Interviewer: The target is an antibiotic biosynthesis monooxygenase from Kutzneria sp. CA-103260: MSNGAVIIISVTTTLADRSDRDRLAELLTASRVETLKEPGVVEYKITADFRDPRVLHSLEIYRDEAGLRAHAEAPHLRAVLAATSTMDIKMDATAWTGDTEPFDLSSFLV

The starting nanobody, numbered sequentially along its chain: DVQLQESGGGLVQAGGSLRLSCAASGSTGGIYIMGWWRQAPGKEREFVARIRDDGKTLLADSVKGRFTISIDSAENTLALQMNRLKPEDTAVYYCFAMARLRYWGQGTQVTVSS

Here is the predicted structure of the unmutated complex.
Amino acid sequence: MSNGAVIIISVTTTLADRSDRDRLAELLTASRVETLKEPGVVEYKITADFRDPRVLHSLEIYRDEAGLRAHAEAPHLRAVLAATSTMDIKMDATAWTGDTEPFDLSSFLV
Amino acid sequence: DVQLQESGGGLVQAGGSLRLSCAASGSTGGIYIMGWWRQAPGKEREFVARIRDDGKTLLADSVKGRFTISIDSAENTLALQMNRLKPEDTAVYYCFAMARLRYWGQGTQVTVSS
Repeated sequence: MSNGAVIIISVTTTLADRSDRDRLAELLTASRVETLKEPGVVEYKITADFRDPRVLHSLEIYRDEAGLRAHAEAPHLRAVLAATSTMDIKMDATAWTGDTEPFDLSSFLV
Repeated sequence: DVQLQESGGGLVQAGGSLRLSCAASGSTGGIYIMGWWRQAPGKEREFVARIRDDGKTLLADSVKGRFTISIDSAENTLALQMNRLKPEDTAVYYCFAMARLRYWGQGTQVTVSS
């Protein structure tokens, strides 16, 4: 009965200061190597906000709920969670589901 | 989606004890870490204690030896036993949980009078 809908998650993560933001970014960058090997992960992008030195943004796409759940329980993510449990972190997240059919952007490009 | 509800706050004299509880509900199967932060008036939030799903704990130096953190995994209920309370422990205490995201409760007031 699956319709092939992916789960798309946008997260804005605010740390107490630049030092904590850079540390989390380092941990997530290292962890991303393993995250991209997960069969349920389609996309996993992490960027620094260019105006606010405390902020990271991430875009995550999972094939389905099982893929999201597998990532949430992954040892490499849990290591990041343990290492950052004493940091004051605020996360604002929005999630959508999406059709897996490609959308043709050629009519919008020059 | 995870919801956290704190209880057990209140007014207590210095030297006394309180036990805080936090119940987790919703999509709780992915929670790896639960714990407590606190915020005194006019101050930044500060870490108090956390416990991992394997039972390993970490407590802030300011509360070691006085506070104990535990979890009843069958009921998804977190507890913070606070003994030998000091006026400096006066704060709003926030339960938190970590899975893919970090979740916070609404907080419970603890007031320690001298």

All structures and binding effects here are computed predictions, not measurements.

In the binder's CDR3, Leu101 rests against target Val11, Met91 and Ala93. Is Leu101Phe predicted to bind better?

Designer: No, about the same. Phenylalanine keeps Met91 and Ala93 but loses Val11, so the ring seems to offer no advantage. The starting design remains the current lead.

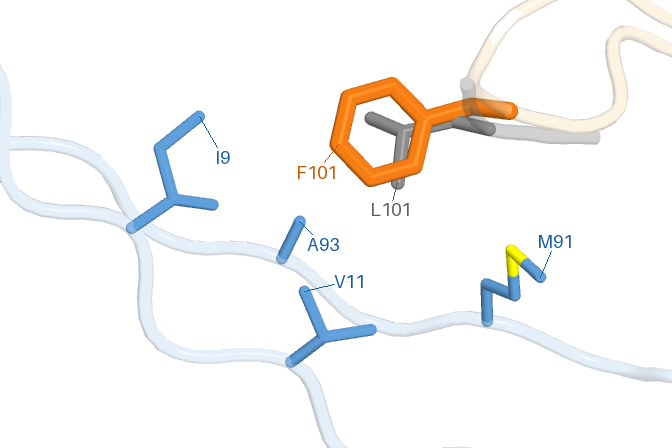
Leu101Phe, with the old side chain gray, the new one orange, and target Val11, Met91 and Ala93 blue. In every panel, a dashed line is a polar contact in that particular model; the text goes by what most predictions agree on, which may be fewer bonds.

Interviewer: In CDR1, Tyr32 lies against target Arg78 and Leu81, and Ile33 against Leu81 and Ala82. Would Tyr32Trp + Ile33Trp likely compromise the hold?

Designer: Yes, severely, by the prediction. The mutant cannot be placed reliably on the target. Neighbouring tryptophans may be too bulky for this helix face, though either could be responsible.

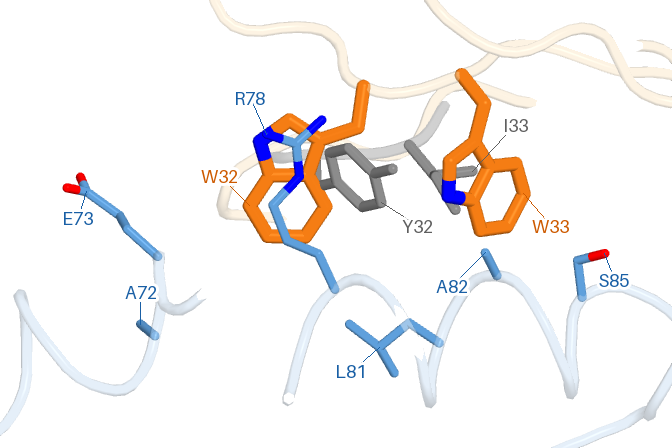
Tyr32Trp + Ile33Trp, with target Arg78, Leu81 and Ala82.

Interviewer: CDR3's Arg100 forms a salt bridge with target Glu60. What would you expect from Arg100Tyr?

Designer: Expect stronger binding, probably. Tyrosine hydrogen-bonds to Glu60 and nestles among target Ile9, Leu68, His71 and Ala72. Its ring probably fills a largely nonpolar pocket while its hydroxyl satisfies the acid. This becomes the current lead.

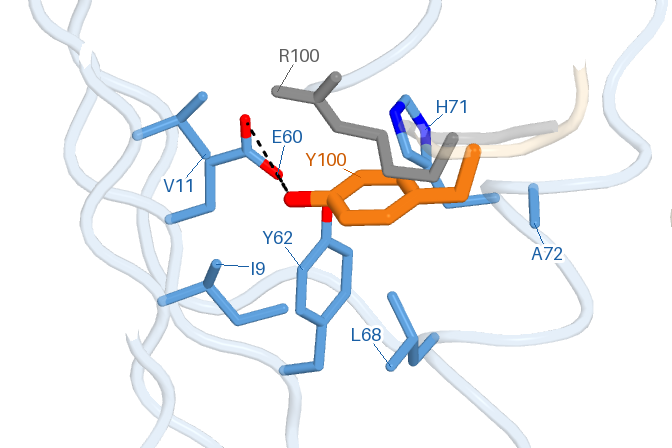
Arg100Tyr, with target Ile9, Glu60, Leu68, His71 and Ala72.

Interviewer: Binder Arg102 hydrogen-bonds to the backbone of target Thr84 and Met87 and touches Ile89, while Tyr32 meets Arg78 and Leu81. Does Tyr32Asn + Arg102Gln weaken or strengthen the grip?

Designer: It is predicted to weaken it. Asn32 hydrogen-bonds to Arg78 but leaves Leu81, and Gln102 keeps only Ile89. Binder Leu101 also loses target Met91 and Ala93. Reduced nonpolar contact could explain this, as could the missing backbone bonds.

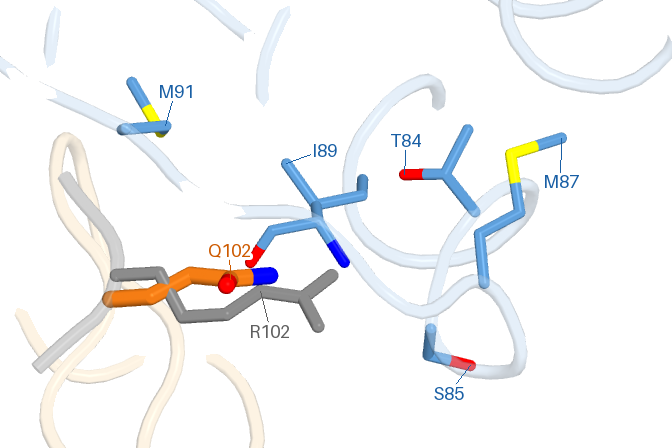
Arg102Gln, with target Thr84, Met87 and Ile89.

Interviewer: CDR2's Asp54 has no lasting target contact, and CDR3's Met98 sits against target Leu81 and Ser85. Say whether Asp54Ser + Met98Leu raises predicted binding.

Designer: It doesn't; it lowers it. Ser54 makes no steady contact either, and Leu98 only grazes the helix. New backbone hydrogen bonds appear elsewhere, but binder Asp53 loses its salt bridge to target Arg78, and Tyr100 loses some pocket contact. The binder may sit differently.

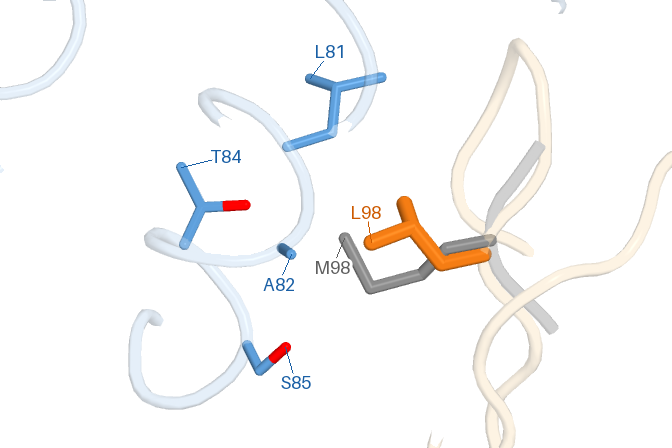
Met98Leu, with target Leu81, Ala82 and Ser85.

Interviewer: CDR1's Gly29 brushes target Glu73. Should I expect Gly29Pro to leave binding intact, or change it?

Designer: Expect it to stay intact. Proline reaches target Arg69, and the loop seems to tolerate its rigidity without benefiting. The current lead stands.

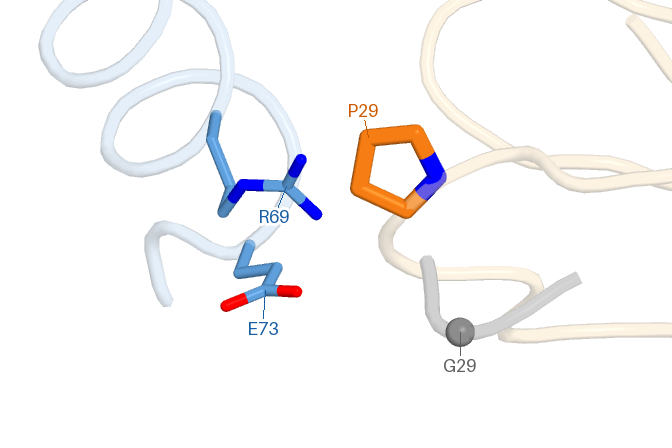
Gly29Pro, with target Arg69 and Glu73.

Interviewer: Back to binder Met98, against target Leu81 and Ser85. Is Met98Leu alone predicted to bind better?

Designer: No, about the same. Leucine, similarly sized and nonpolar, keeps those contacts, though binder Leu101 loses target Met91. The earlier setback therefore probably came from Asp54Ser or the combination. Methionine stays.

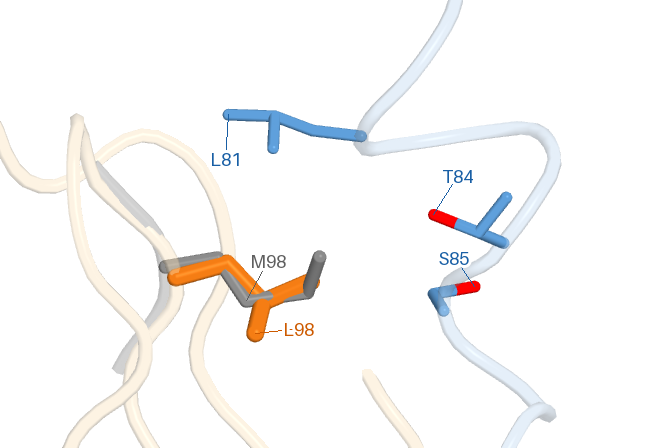
Met98Leu, with target Leu81 and Ser85.

Interviewer: CDR2's Arg52 skims target Ala82, and Leu101 contacts Met91 and Ala93. Would Arg52Phe + Leu101Trp likely compromise the hold?

Designer: Yes, a large loss is predicted. Phe52 settles against Ala82 and Trp101 keeps leucine's partners, but the binder's Asp53 loses its bridge to Arg78, Arg50 loses close packing with Ser85, and Tyr100 leaves Ile9. The rings may displace their neighbours, although neither can be singled out.

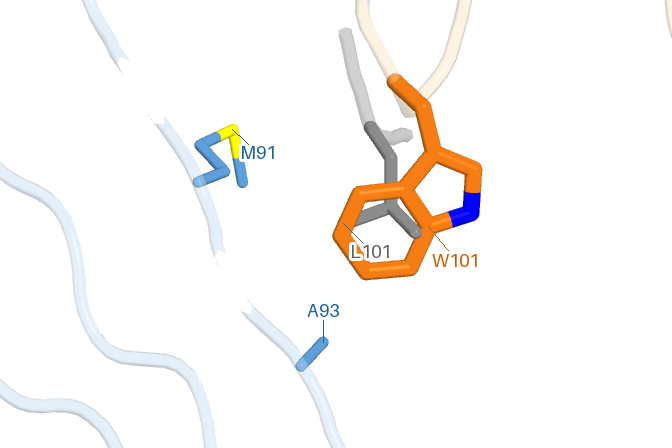
Leu101Trp, with target Met91 and Ala93.

Interviewer: Binder Ile33 meets target Leu81 and Ala82, while Phe96 hardly reaches Ser85. What would you expect from Ile33Thr + Phe96Trp?

Designer: Expect much weaker binding. Trp96 presses against Ser85, but Thr33 has no stable partner, and binder Arg50 loses its hydrogen bond to Ser85. Threonine may be too small and polar to cover Leu81, or tryptophan may crowd the serine.

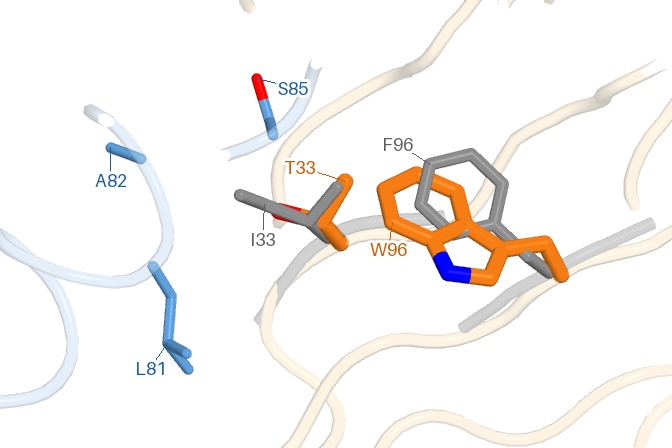
Ile33Thr + Phe96Trp, with target Leu81, Ala82 and Ser85.

Interviewer: Binder Ile31 makes no steady contact, whereas Tyr100 occupies the pocket by target Glu60. Does Ile31Val + Tyr100Gly weaken or strengthen the grip?

Designer: The prediction is a weaker grip. Val31 grazes target Arg78, and Gly100 only brushes Leu77, Leu81 and Met91. Emptying the pocket and losing the Glu60 bond is the likelier cause, though the swaps come together.

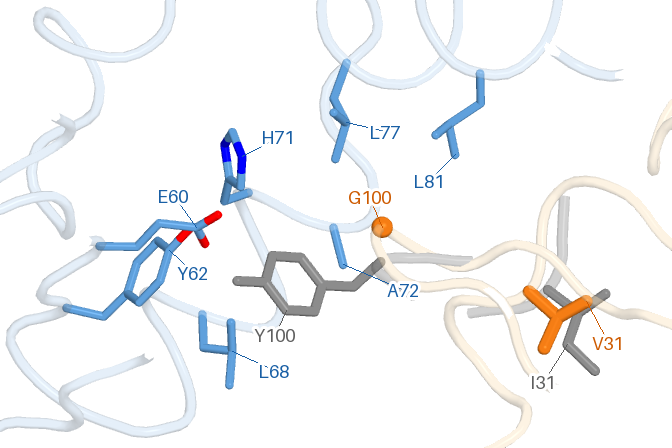
Ile31Val + Tyr100Gly, with target Glu60, Leu68, His71, Leu77 and Leu81.

Interviewer: Binder Gly29 lies near target Glu73, and Arg102 touches Ile89 and bonds to the Thr84 and Met87 backbone. Say whether Gly29Pro + Arg102Ile raises predicted binding.

Designer: It does, and both swaps enter the current lead. Pro29 contacts target Arg69 and Ala72. Ile102 gives up the hydrogen bonds but lies against Ile89 and Met91, and binder Trp104 now bonds to Ile89's backbone. Since proline alone changed little, isoleucine's fit to this nonpolar patch probably matters, perhaps with proline's help.

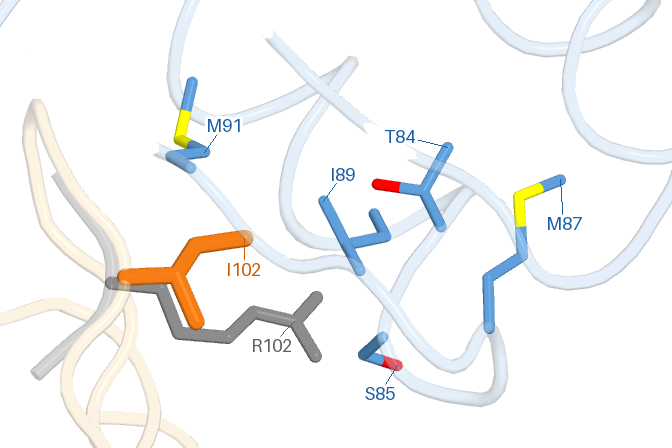
Arg102Ile, with target Ile89 and Met91.

Interviewer: Binder Gly30 lightly touches target Ala72, Glu73 and Arg78, and Tyr100 fills the Glu60 pocket. Should I expect Gly30Tyr + Tyr100Lys to leave binding intact, or change it?

Designer: Expect a change, much for the worse. No dependable binding arrangement emerges. Lysine could pair with Glu60 in principle but lacks a flat surface for the pocket, and tyrosine at 30 might crowd the helix.

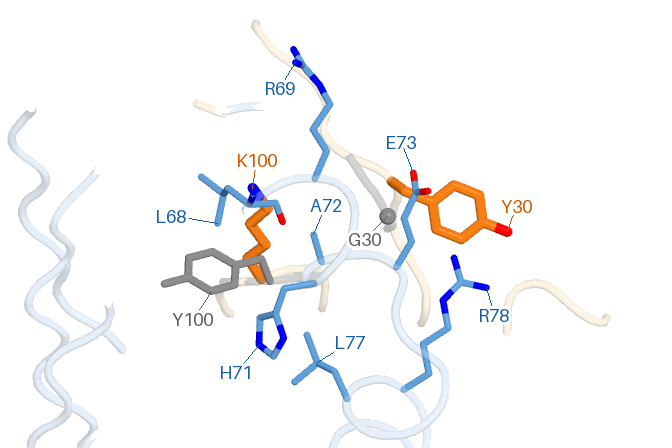
Gly30Tyr + Tyr100Lys laid onto the earlier design's pose, with target Leu68, His71, Ala72, Glu73 and Arg78.

Interviewer: Binder Tyr32 leans on target Arg78 and Leu81, and Tyr100 hydrogen-bonds to Glu60 within the pocket. Is Tyr32Pro + Tyr100Phe predicted to bind better?

Designer: No, worse. Pro32 keeps those partners, and Phe100 stays in the pocket, touching target Tyr62, but cannot bond to Glu60. The missing hydroxyl may matter, or proline may distort CDR1, where Pro29 and Ile33 both lose contact area.

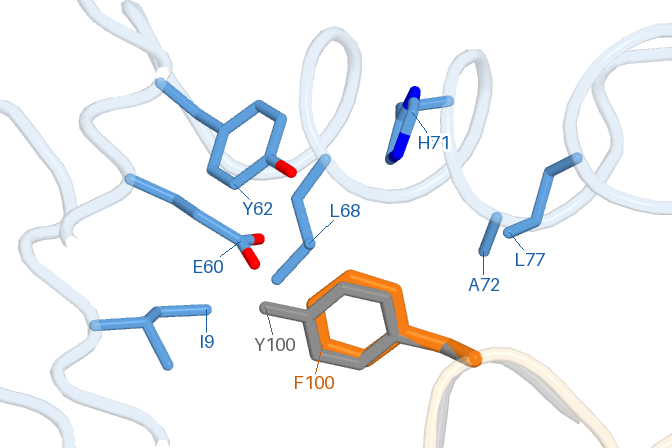
Tyr100Phe, with target Ile9, Glu60, Tyr62, Leu68 and His71.

Interviewer: Binder Tyr32 and Met98 share target Leu81, also touching Arg78 and Ser85 respectively. Would Tyr32Val + Met98Tyr likely compromise the hold?

Designer: Yes, it likely would. Yet Val32 retains its partners, and Tyr98 adds target Ile89 and a hydrogen bond to Thr84. The contacts don't explain the predicted loss.

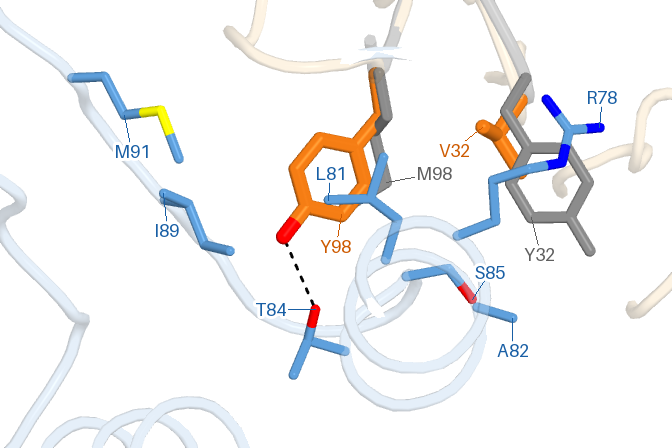
Tyr32Val + Met98Tyr, with target Arg78, Leu81, Thr84, Ser85 and Ile89.

Interviewer: Binder Ile33 now covers target Leu81, Ala82 and Ser85, while Leu58 just reaches Thr86. What would you expect from Ile33Gln + Leu58Asn?

Designer: Expect far weaker binding, with no trustworthy placement on the target. Both swaps turn nonpolar side chains polar. Position 33 is the stronger suspect because it has more contact to lose.

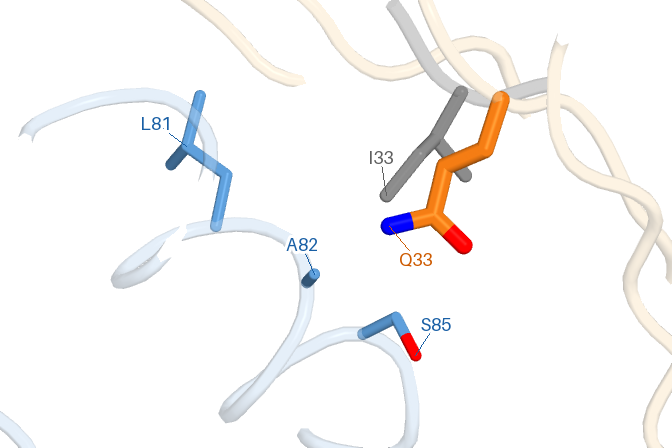
Ile33Gln, with target Leu81, Ala82 and Ser85.

Interviewer: Binder Phe96 skims target Ser85, and Tyr100 sits in the pocket beside Glu60. Does Phe96Tyr + Tyr100Lys weaken or strengthen the grip?

Designer: It is predicted to weaken it greatly, again leaving the complex uncertain. Lysine at 100 is common to both such mutants, which implicates it without isolating it. Positive charge alone seems an insufficient explanation, since the original arginine paired with Glu60.

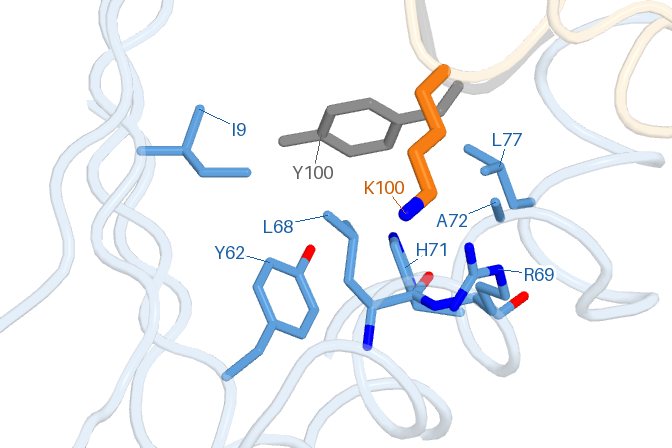
Tyr100Lys laid onto the earlier design's pose, with target Ile9, Tyr62, Leu68 and His71.

Interviewer: In CDR1, Gly30 brushes target Ala72, Glu73 and Arg78, and Met34 has no steady partner. Say whether Gly30Asn + Met34Arg raises predicted binding.

Designer: It does, making this the current lead. Asn30 hydrogen-bonds to Glu73, and binder Tyr32 gains a bond to Ala72's backbone, although some packing elsewhere is lost. Those polar links may secure CDR1. Arg34 has no lasting target contact but could act indirectly, so the credit stays with the pair.

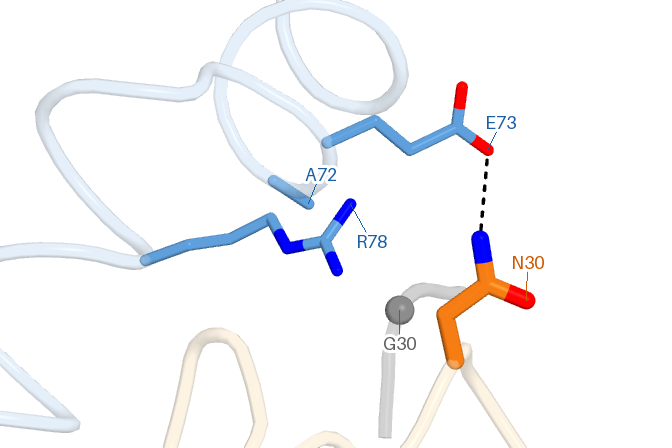
Gly30Asn, with target Ala72, Glu73 and Arg78.

Interviewer: Binder Ile33 and Met98 both rest on target Leu81 and Ser85. Should I expect Ile33Met + Met98Leu to leave binding intact, or change it?

Designer: Expect a large change for the worse. Met33 keeps only Ser85, Leu98 only Leu81, and binder Arg50 loses Ser85 entirely. Met98Leu alone was neutral in an earlier lead, pointing to Ile33Met or the combination. Isoleucine's branched shape may matter as well as its nonpolar character.

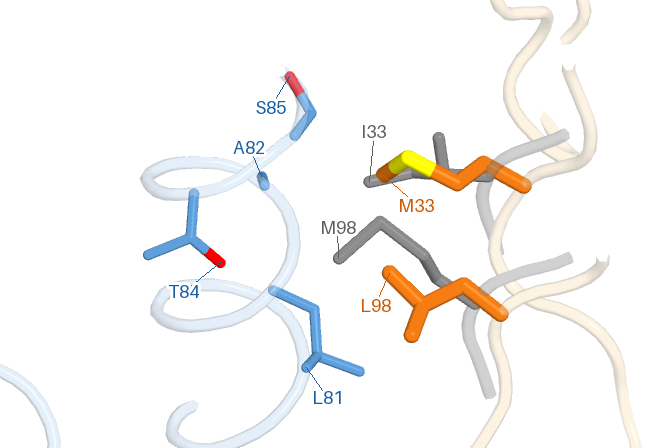
Ile33Met + Met98Leu, with target Leu81 and Ser85.

Interviewer: Which design comes out best overall?

Designer: The one carrying Gly29Pro + Gly30Asn + Met34Arg + Arg100Tyr + Arg102Ile. It is predicted to bind far better than the start, with a confidently modelled interface.

Its sequence is: DVQLQESGGGLVQAGGSLRLSCAASGSTPNIYIRGWWRQAPGKEREFVARIRDDGKTLLADSVKGRFTISIDSAENTLALQMNRLKPEDTAVYYCFAMAYLIYWGQGTQVTVSS

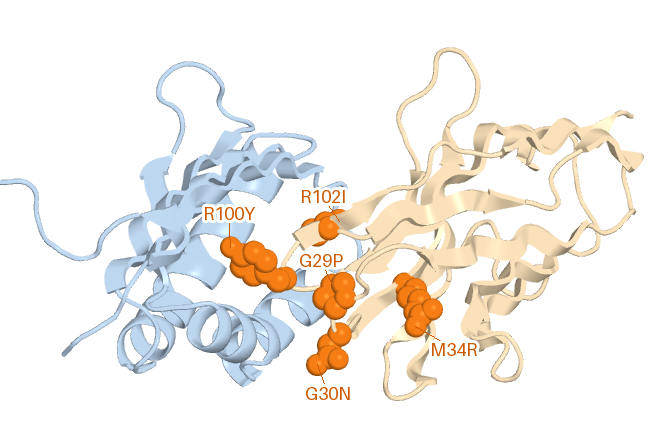
The whole final complex, with the target pale blue, the binder pale orange, and side chains that differ from the start as orange spheres.

Interviewer: What does this target want from a binder?

Designer: The predictions favor tyrosine at binder position 100, with its ring among target Ile9, Leu68, His71 and Ala72 and its hydroxyl at Glu60. This is the only gain traced to a single swap. Next to it, they favor nonpolar side chains along the target's strand: leucine or phenylalanine at 101, and isoleucine at 102 against Ile89 and Met91.

Over target Leu81 and Ser85, they favor isoleucine at 33 and a medium nonpolar residue, methionine or leucine, at 98. Tyr32 is worth keeping against Arg78, and Asn30 offers a polar partner for Glu73. The best design also retains binder Arg50 bonded to Ser85, Asp53 paired with Arg78, and Arg45 paired with Asp88, with framework Trp37, Phe47 and Trp104 along the target's loop from Thr86 to Ile89.

The predictions discourage replacing Tyr32, Ile33 or Tyr100 and adding tryptophan bulk at the interface, though that evidence comes from paired swaps. They also warn against gaining a local contact while disturbing the polar links to target Arg78 and Ser85.